A tryptophan in a loop stood out at the binding site on this target, a DUF6957 family protein from Pseudomonas. Polar and basic residues lay nearby, and the target's helices added leucines and a phenylalanine. All structures and binding effects described here were computed, not measured in a laboratory.

Target sequence: MAAKTFPGKAFCVVKQWILIDLTVTPVEREKLTSLGLLPMTLFAHEIVLDSKGRFQSGMWVRSNFGKSFTEDYMFETKSTVYLLWGSGLRKEASIGAAFSMKAA

Starting 78-residue minibinder: SEEEKKLYKKAYYDFLFKLYLQAMKNDIDLDDLDLLIKFEKFAKKKFNKIFKSKNLDKKISDEEYQKIIEEFKKELKQ

Folding the sequences together gives this model.
């Protein structure tokens, strides 16, 4: 499914994920929109599989800004489609809070 | 003071946000954790050089952000 929807793009299956809706100012929103970006990022505690071998299994990830979020499980950034496996959280946070997230 | 610490953080994250956008315009893949770590270390050093203590009101042009990204690219090639 992801390969047909996003041909040639890396995909990354993640667990224990948190999809973050960014609280942005109007200026920040305009800057993101001008680049085709959403005020959204992803944090995940566990990478299950990375199609390009960039990450080892069990590593955490913090994504760049998203370009799209479709079908409730496909979170696309410029380089990667994250496949949100299992249950997760959806939270709202400031850009600063999102940039400060790291694995515990 | 706590107030100075908050102002520093606010200025830094504003700088980082804009630098992230400039990086994306230059096809730098910050989803790559190793590159992200290098990028954020670089960004912190540049912020501290450009925004000397208590000169947090300084404005950075789009051209200056592009120059900073070009410097980062040169460091990656070394």

The binder's first helix lay against target Leu32, Leu35, Phe65, Ile95 and Phe99. The following loop met target Asn64, Thr77, Lys78, Ser79 and Tyr82, and the second helix reached target Trp60 and Arg62. Each trial made one or more swaps in the template, meaning the best binder so far.

## Trial 1: Leu30

With Leu30→Lys, predicted binding went down. The loop leucine had only grazed target Arg62 and Asn64, and lysine kept just the brush with Asn64, while binder Met24 lost its packing on that residue. A positive charge may have been unwelcome near this basic stretch of the target. The template was kept.

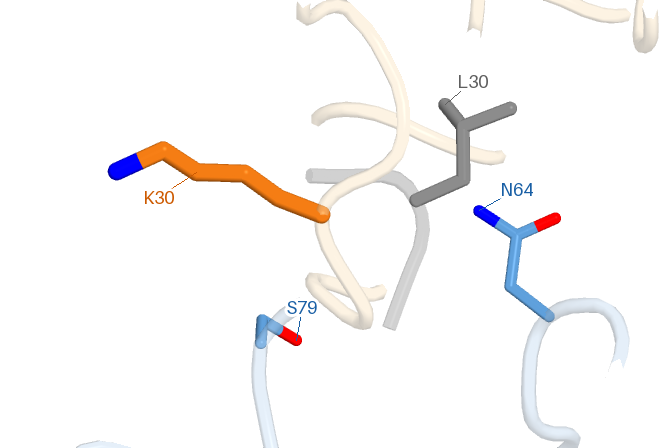
Leu30→Lys near target Asn64 and Ser79, with the old side chain gray, the new one orange and target residues blue. Throughout, dashed lines are the polar contacts of just the one model drawn; the discussion ignores those that don't recur across predictions.

## Trial 2: Asp27, Asp31 and Glu40

The variant carrying Asp27→Thr, Asp31→Met and Glu40→Tyr was predicted to associate far less readily than the template, and could not be placed reliably. Asp27 and Glu40 had formed salt bridges with target Lys78 and Arg62. Asp31 had hydrogen-bonded to target Thr77, Ser79, Tyr82 and the Asn64 backbone. All three acids went together, so none could be blamed alone.

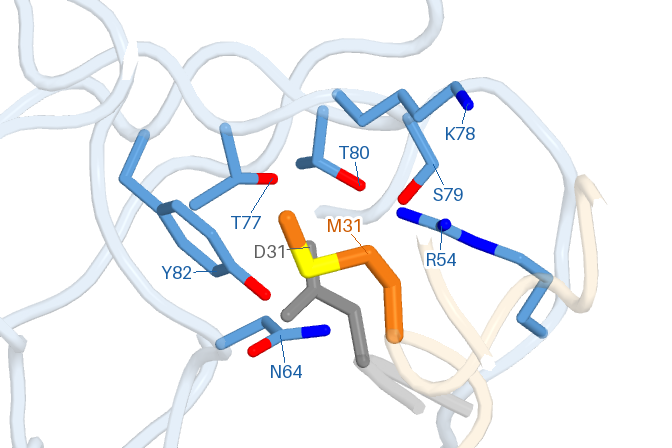
Asp31→Met, overlaid on the earlier pose, with target Asn64, Thr77, Ser79 and Tyr82.

## Trial 3: Phe17

The modelled interaction of the Phe17→Tyr variant lost strength. On the first helix, phenylalanine had packed against target Glu28, Leu32, Phe65 and Ile95. Tyrosine added a hydrogen bond to the Glu28 backbone but lost Leu32, and binder Lys25 came close to the like charge of target Lys31. This largely greasy patch seemed to suit the plain ring, which stayed.

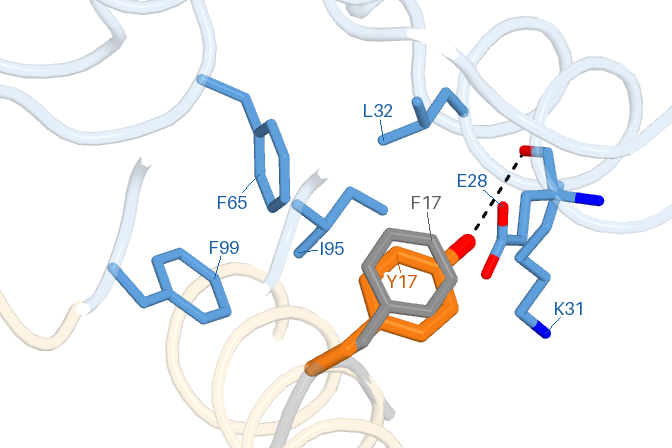
Phe17→Tyr among target Glu28, Leu32, Phe65 and Ile95.

## Trial 4: Tyr20

Tyr20→Phe probably made little difference to predicted binding. This first-helix ring still packed on target Phe99, but without its hydroxyl it no longer hydrogen-bonded to target Arg62. That bond apparently added little, as is common when water can take a partner's place. The template kept tyrosine.

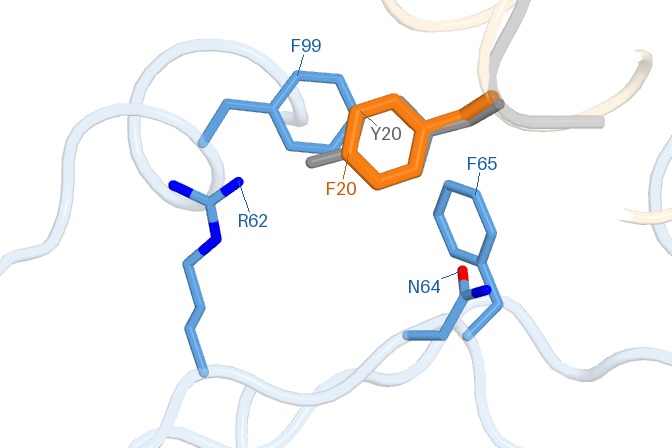
Tyr20→Phe beside target Arg62 and Phe99.

## Trial 5: Leu16, Lys25 and Leu36

With Leu16→Arg, Lys25→Tyr and Leu36→Ile, the binder's predicted hold loosened greatly, leaving no trustworthy pose. Leu16 had rested on target Phe99 and Lys25 on target Leu35, while Leu36 had skimmed target Arg62. Putting a charge at a hydrophobic contact was a plausible cause, though the three discarded swaps could not be separated.

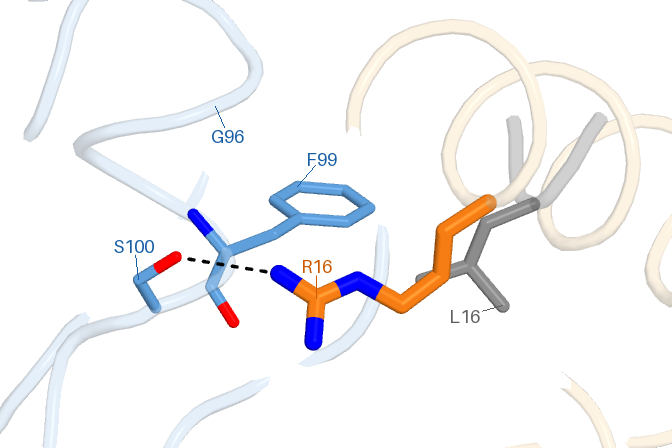
Leu16→Arg near target Gly96, Phe99 and Ser100.

## Trial 6: Tyr20, Leu21 and Leu33

Introduced into the template, Tyr20→Phe, Leu21→Lys and Leu33→Ala produced a large predicted loss and no dependable model of the complex. Since the first swap had been harmless alone, suspicion fell on the leucines. Leu21 had nestled against target Lys31, Leu35 and Phe65, where a charge would likely fit poorly. Leu33 had covered target Trp60, which a small alanine might not reach.

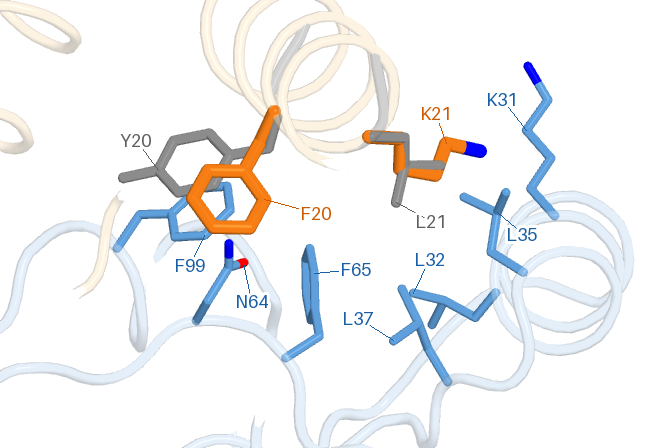
Tyr20→Phe and Leu21→Lys, overlaid on the earlier pose, with target Lys31, Leu35, Phe65 and Phe99.

## Trial 7: Leu16

With Leu16→Asn alone, predicted binding fell sharply, and the binder's position became uncertain. Leucine had packed on target Phe99. Asparagine is similar in size but polar and less inclined to form a helix, so it may have weakened both that contact and the first helix itself. The original template remained.

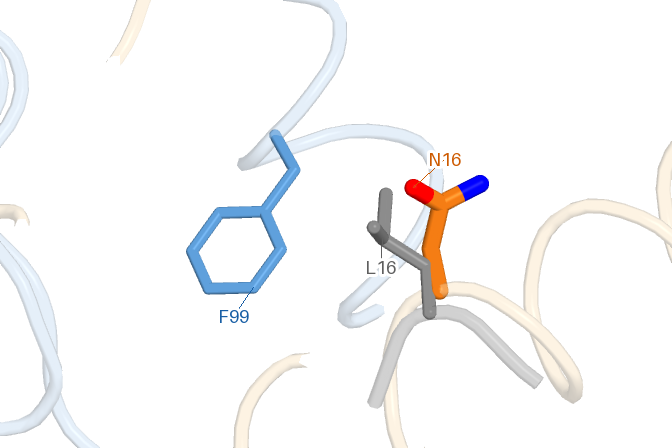
Leu16→Asn beside target Phe99.

## Trial 8: Met24

The Met24→Glu variant was predicted to associate more readily and became the template. Late in the first helix, methionine had packed on target Leu37 and Asn64 and made a backbone hydrogen bond to target Lys78. Glutamate kept the Leu37 contact and the backbone bond, packed on Lys78, and hydrogen-bonded to Asn64. A nonpolar stem with a polar tip seemed to match these mixed surroundings.

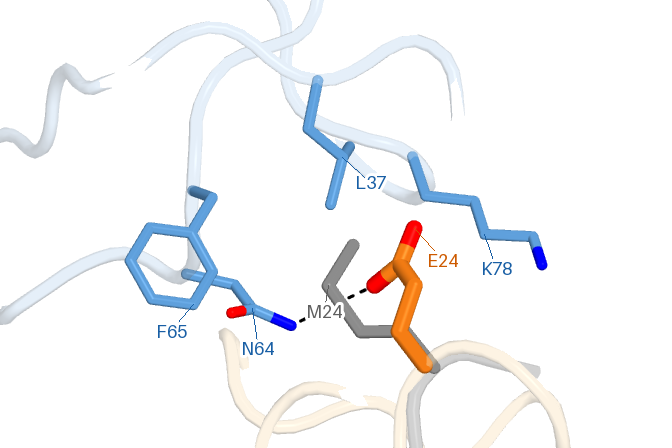
Met24→Glu among target Leu37, Asn64 and Lys78.

## Trial 9: Leu16, Asp31 and Leu33

With Leu16→Val, Asp31→Lys and Leu33→Asn, the modelled interaction lost much of its strength, and the swaps were dropped. Valine still touched target Phe99. Asparagine stayed on target Trp60 and bonded to its backbone, but lost target Met59. Lysine gave up all of Asp31's hydrogen bonds and sat against the like charge of target Arg54, making it the likeliest, though unproven, cause.

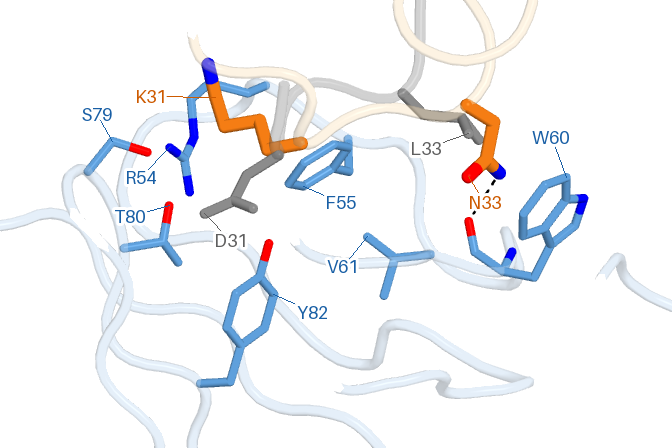
Asp31→Lys and Leu33→Asn with target Arg54, Trp60, Ser79 and Tyr82.

## Trial 10: Leu36

Leu36→Gln probably improved binding, according to the prediction, and was carried forward. On the second helix, leucine had simply leaned on target Arg62. Glutamine hydrogen-bonded to both its side chain and its backbone. An amide can donate and accept hydrogen bonds, which may have outweighed the packing lost elsewhere by binder Tyr20 and Asp31.

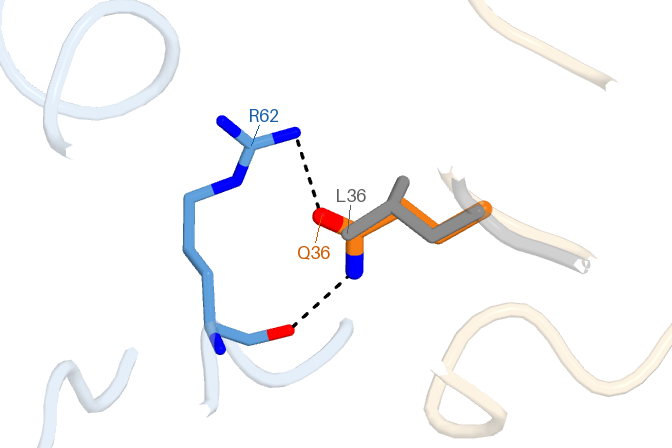
Leu36→Gln beside target Arg62.

## Trial 11: Asp31

With Asp31→Leu, the predicted hold loosened greatly. Leucine packed on target Arg54, Phe55 and Tyr82 but could make none of aspartate's hydrogen bonds, and binder Asp29 lost a salt bridge to Arg54. This single swap suggested that greasy contact could not replace the loop's polar network. Aspartate stayed.

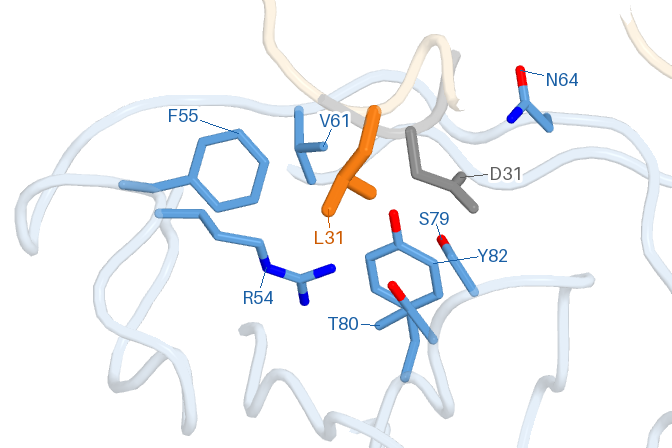
Asp31→Leu with target Arg54, Phe55, Ser79 and Tyr82.

## Trial 12: Asp29, Gln36 and Glu40

Together, Asp29→Leu, Gln36→Glu and Glu40→Gln produced a large predicted loss and were discarded. Leucine traded Asp29's bonds to target Arg54 and Ser79 for packing on Lys78 and Ser79. The salt bridge to target Arg62 moved from position 40 to 36, and Gln40 bonded to the backbone of target Phe99. Binder Tyr13 and Leu16 both lost Phe99, hinting that the combination had shifted the first helix.

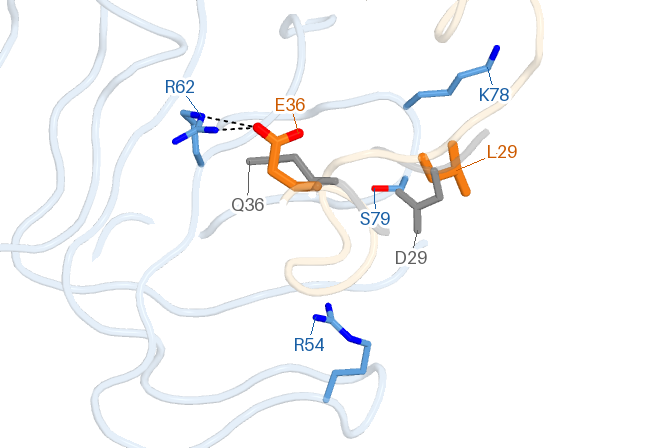
Asp29→Leu and Gln36→Glu with target Arg54, Arg62, Lys78 and Ser79.

## Trial 13: Asp31

With Asp31→Pro, predicted binding went steeply down. Proline touched only target Phe55, and new packing elsewhere did not compensate. Like leucine, it had no side-chain group to accept hydrogen bonds from the target's hydroxyls, which probably explained the shared result. The template was unchanged.

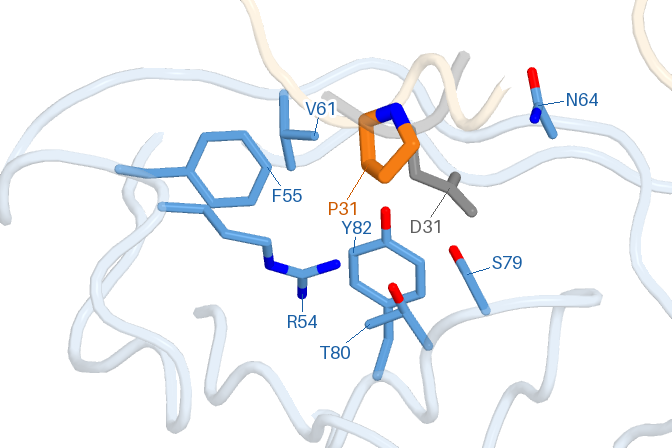
Asp31→Pro with target Phe55, Asn64, Ser79 and Tyr82.

## Trial 14: Glu24

The Glu24→Gln variant was predicted to associate about as readily as the template. Glutamine reproduced glutamate's contacts with target Leu37, Asn64 and Lys78. The earlier gain over methionine therefore seemed to come from shape and hydrogen bonding rather than negative charge. Glutamate was retained.

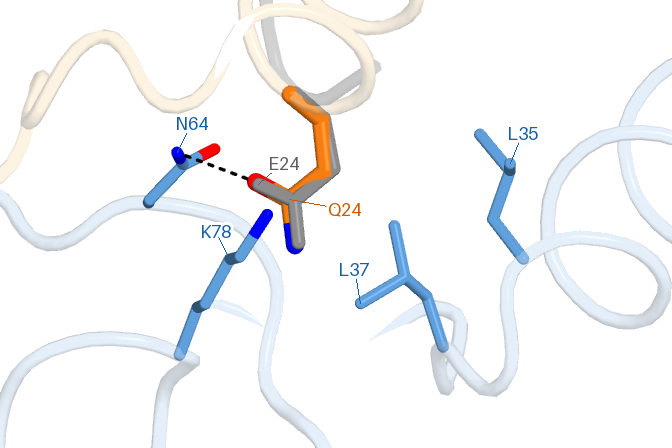
Glu24→Gln among target Leu37, Asn64 and Lys78.

## Trial 15: Lys18, Tyr20 and Leu33

With Lys18→Asn, Tyr20→Lys and Leu33→Lys, the modelled interaction gained strength, and all three entered the template. Lys18 had lacked a steady partner, whereas asparagine hydrogen-bonded to target Lys31. Lys20 packed on target Phe65 and Phe99, although it replaced a hydrogen bond to target Arg62 with a like-charge approach.

Lys33 kept leucine's packing on target Phe55 and Trp60, adding Met59 and a bond to the Trp60 backbone. Lysine's long stem can serve as a hydrophobic surface, which may explain why both lysines fitted. Binder Phe17 also reached target Phe99, while Tyr13 lost its bond to target Ser100. No swap could be credited individually.

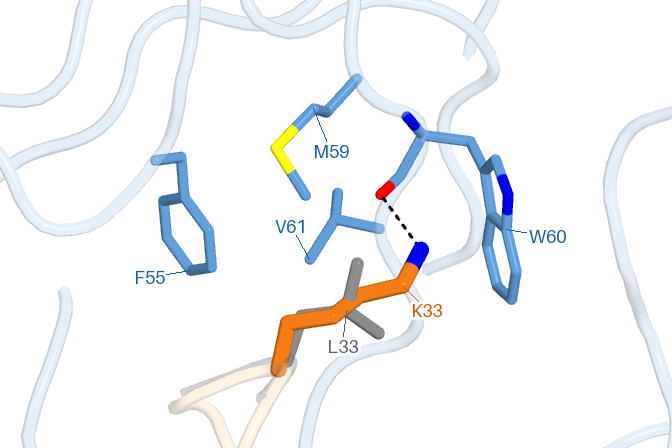
Leu33→Lys against target Phe55, Met59 and Trp60.

## Trial 16: Gln36

Gln36→Leu probably left predicted binding about the same. In this template, glutamine bonded only to the backbone of target Arg62, and leucine replaced that bond with packing. Glutamine's earlier advantage may have depended on its second hydrogen bond, now absent, so a swap's value could change with its neighbours. Gln36 stayed.

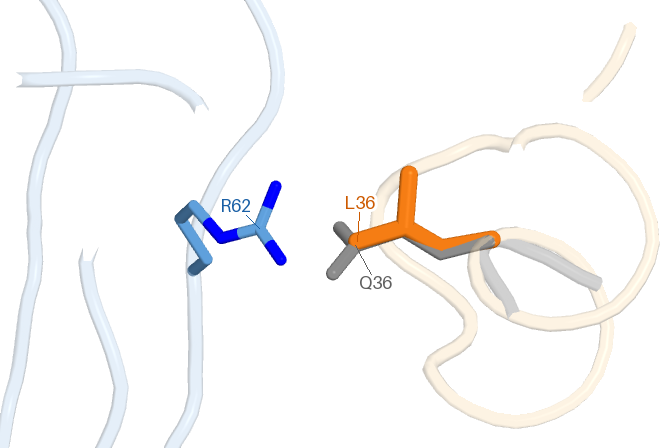
Gln36→Leu beside target Arg62.

## Trial 17: Asp27

With Asp27→Tyr, the predicted hold was essentially unchanged. The loop's salt bridge to target Lys78 disappeared, and tyrosine found no lasting partner. The bridge evidently contributed little here, perhaps because water screened it. The template kept aspartate.

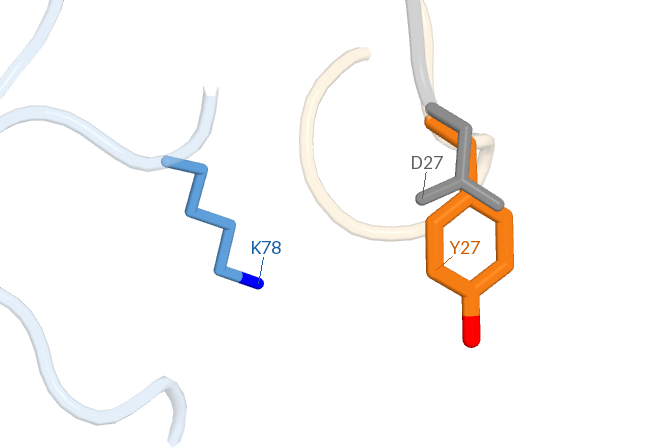
Asp27→Tyr near target Lys78.

## Trial 18: Leu30

Introduced into the template, Leu30→Arg produced a predicted loss. Leucine had been packing on target Asn64, whereas arginine lay against target Ser79. Binder Asp31 gained a hydrogen bond to target Thr80, to no net benefit. As with lysine, positive charge seemed to suit this loop position poorly, and leucine stayed.

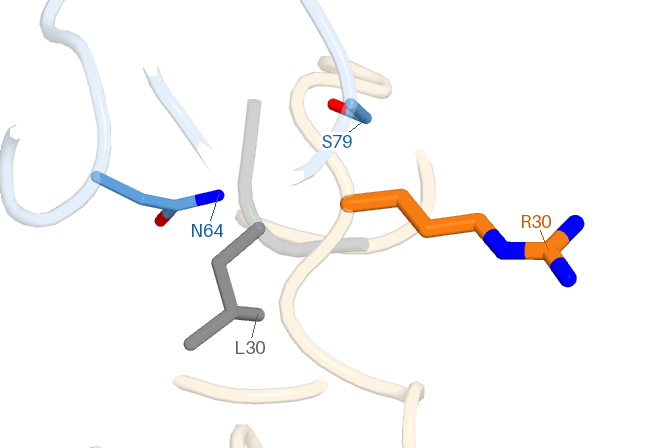
Leu30→Arg near target Asn64 and Ser79.

## What the predictions favored

The best design came from trial 15 and combined Lys18→Asn, Tyr20→Lys, Met24→Glu, Leu33→Lys and Leu36→Gln. It was predicted to bind far better than the starting binder, with a confidently modelled interface.

Final sequence: SEEEKKLYKKAYYDFLFNLKLQAEKNDIDLDDKDLQIKFEKFAKKKFNKIFKSKNLDKKISDEEYQKIIEEFKKELKQ

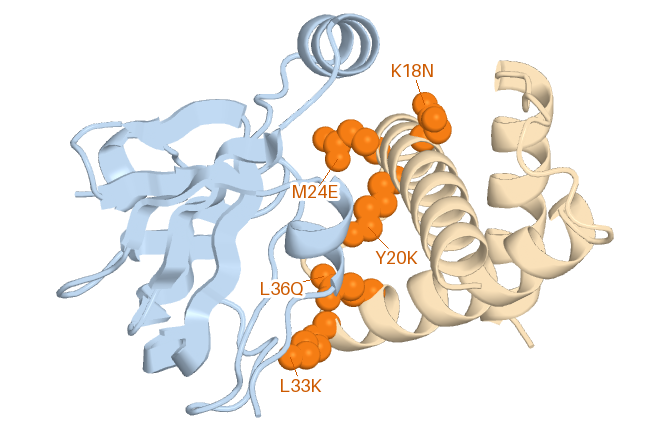
The whole final complex, with the target pale blue, the binder pale orange and side chains that differ from the start as orange spheres.

The predictions favored a hydrophobic face on the binder's first helix, with Leu16 on target Phe99 and Phe17 against target Leu32, Phe65 and Ile95. Binder Tyr13 and Leu21 extended this face, though neither was tested alone. In the loop, they favored Asp31, bonded to target Thr77, Ser79, Tyr82 and the Asn64 backbone. Every variant lacking it fared far worse.

Around these anchors, long side chains with polar tips were favored: glutamate or glutamine at binder position 24 for target Asn64, and lysines at 20 and 33 along target aromatic rings, these two supported only in combination with Asn18. Position 36 accepted glutamine or leucine in the final setting, and the Asp27 salt bridge appeared dispensable. The changes to avoid were a polar residue at 16, a ring hydroxyl at 17, positive charge at 30 and loss of the aspartate at 31.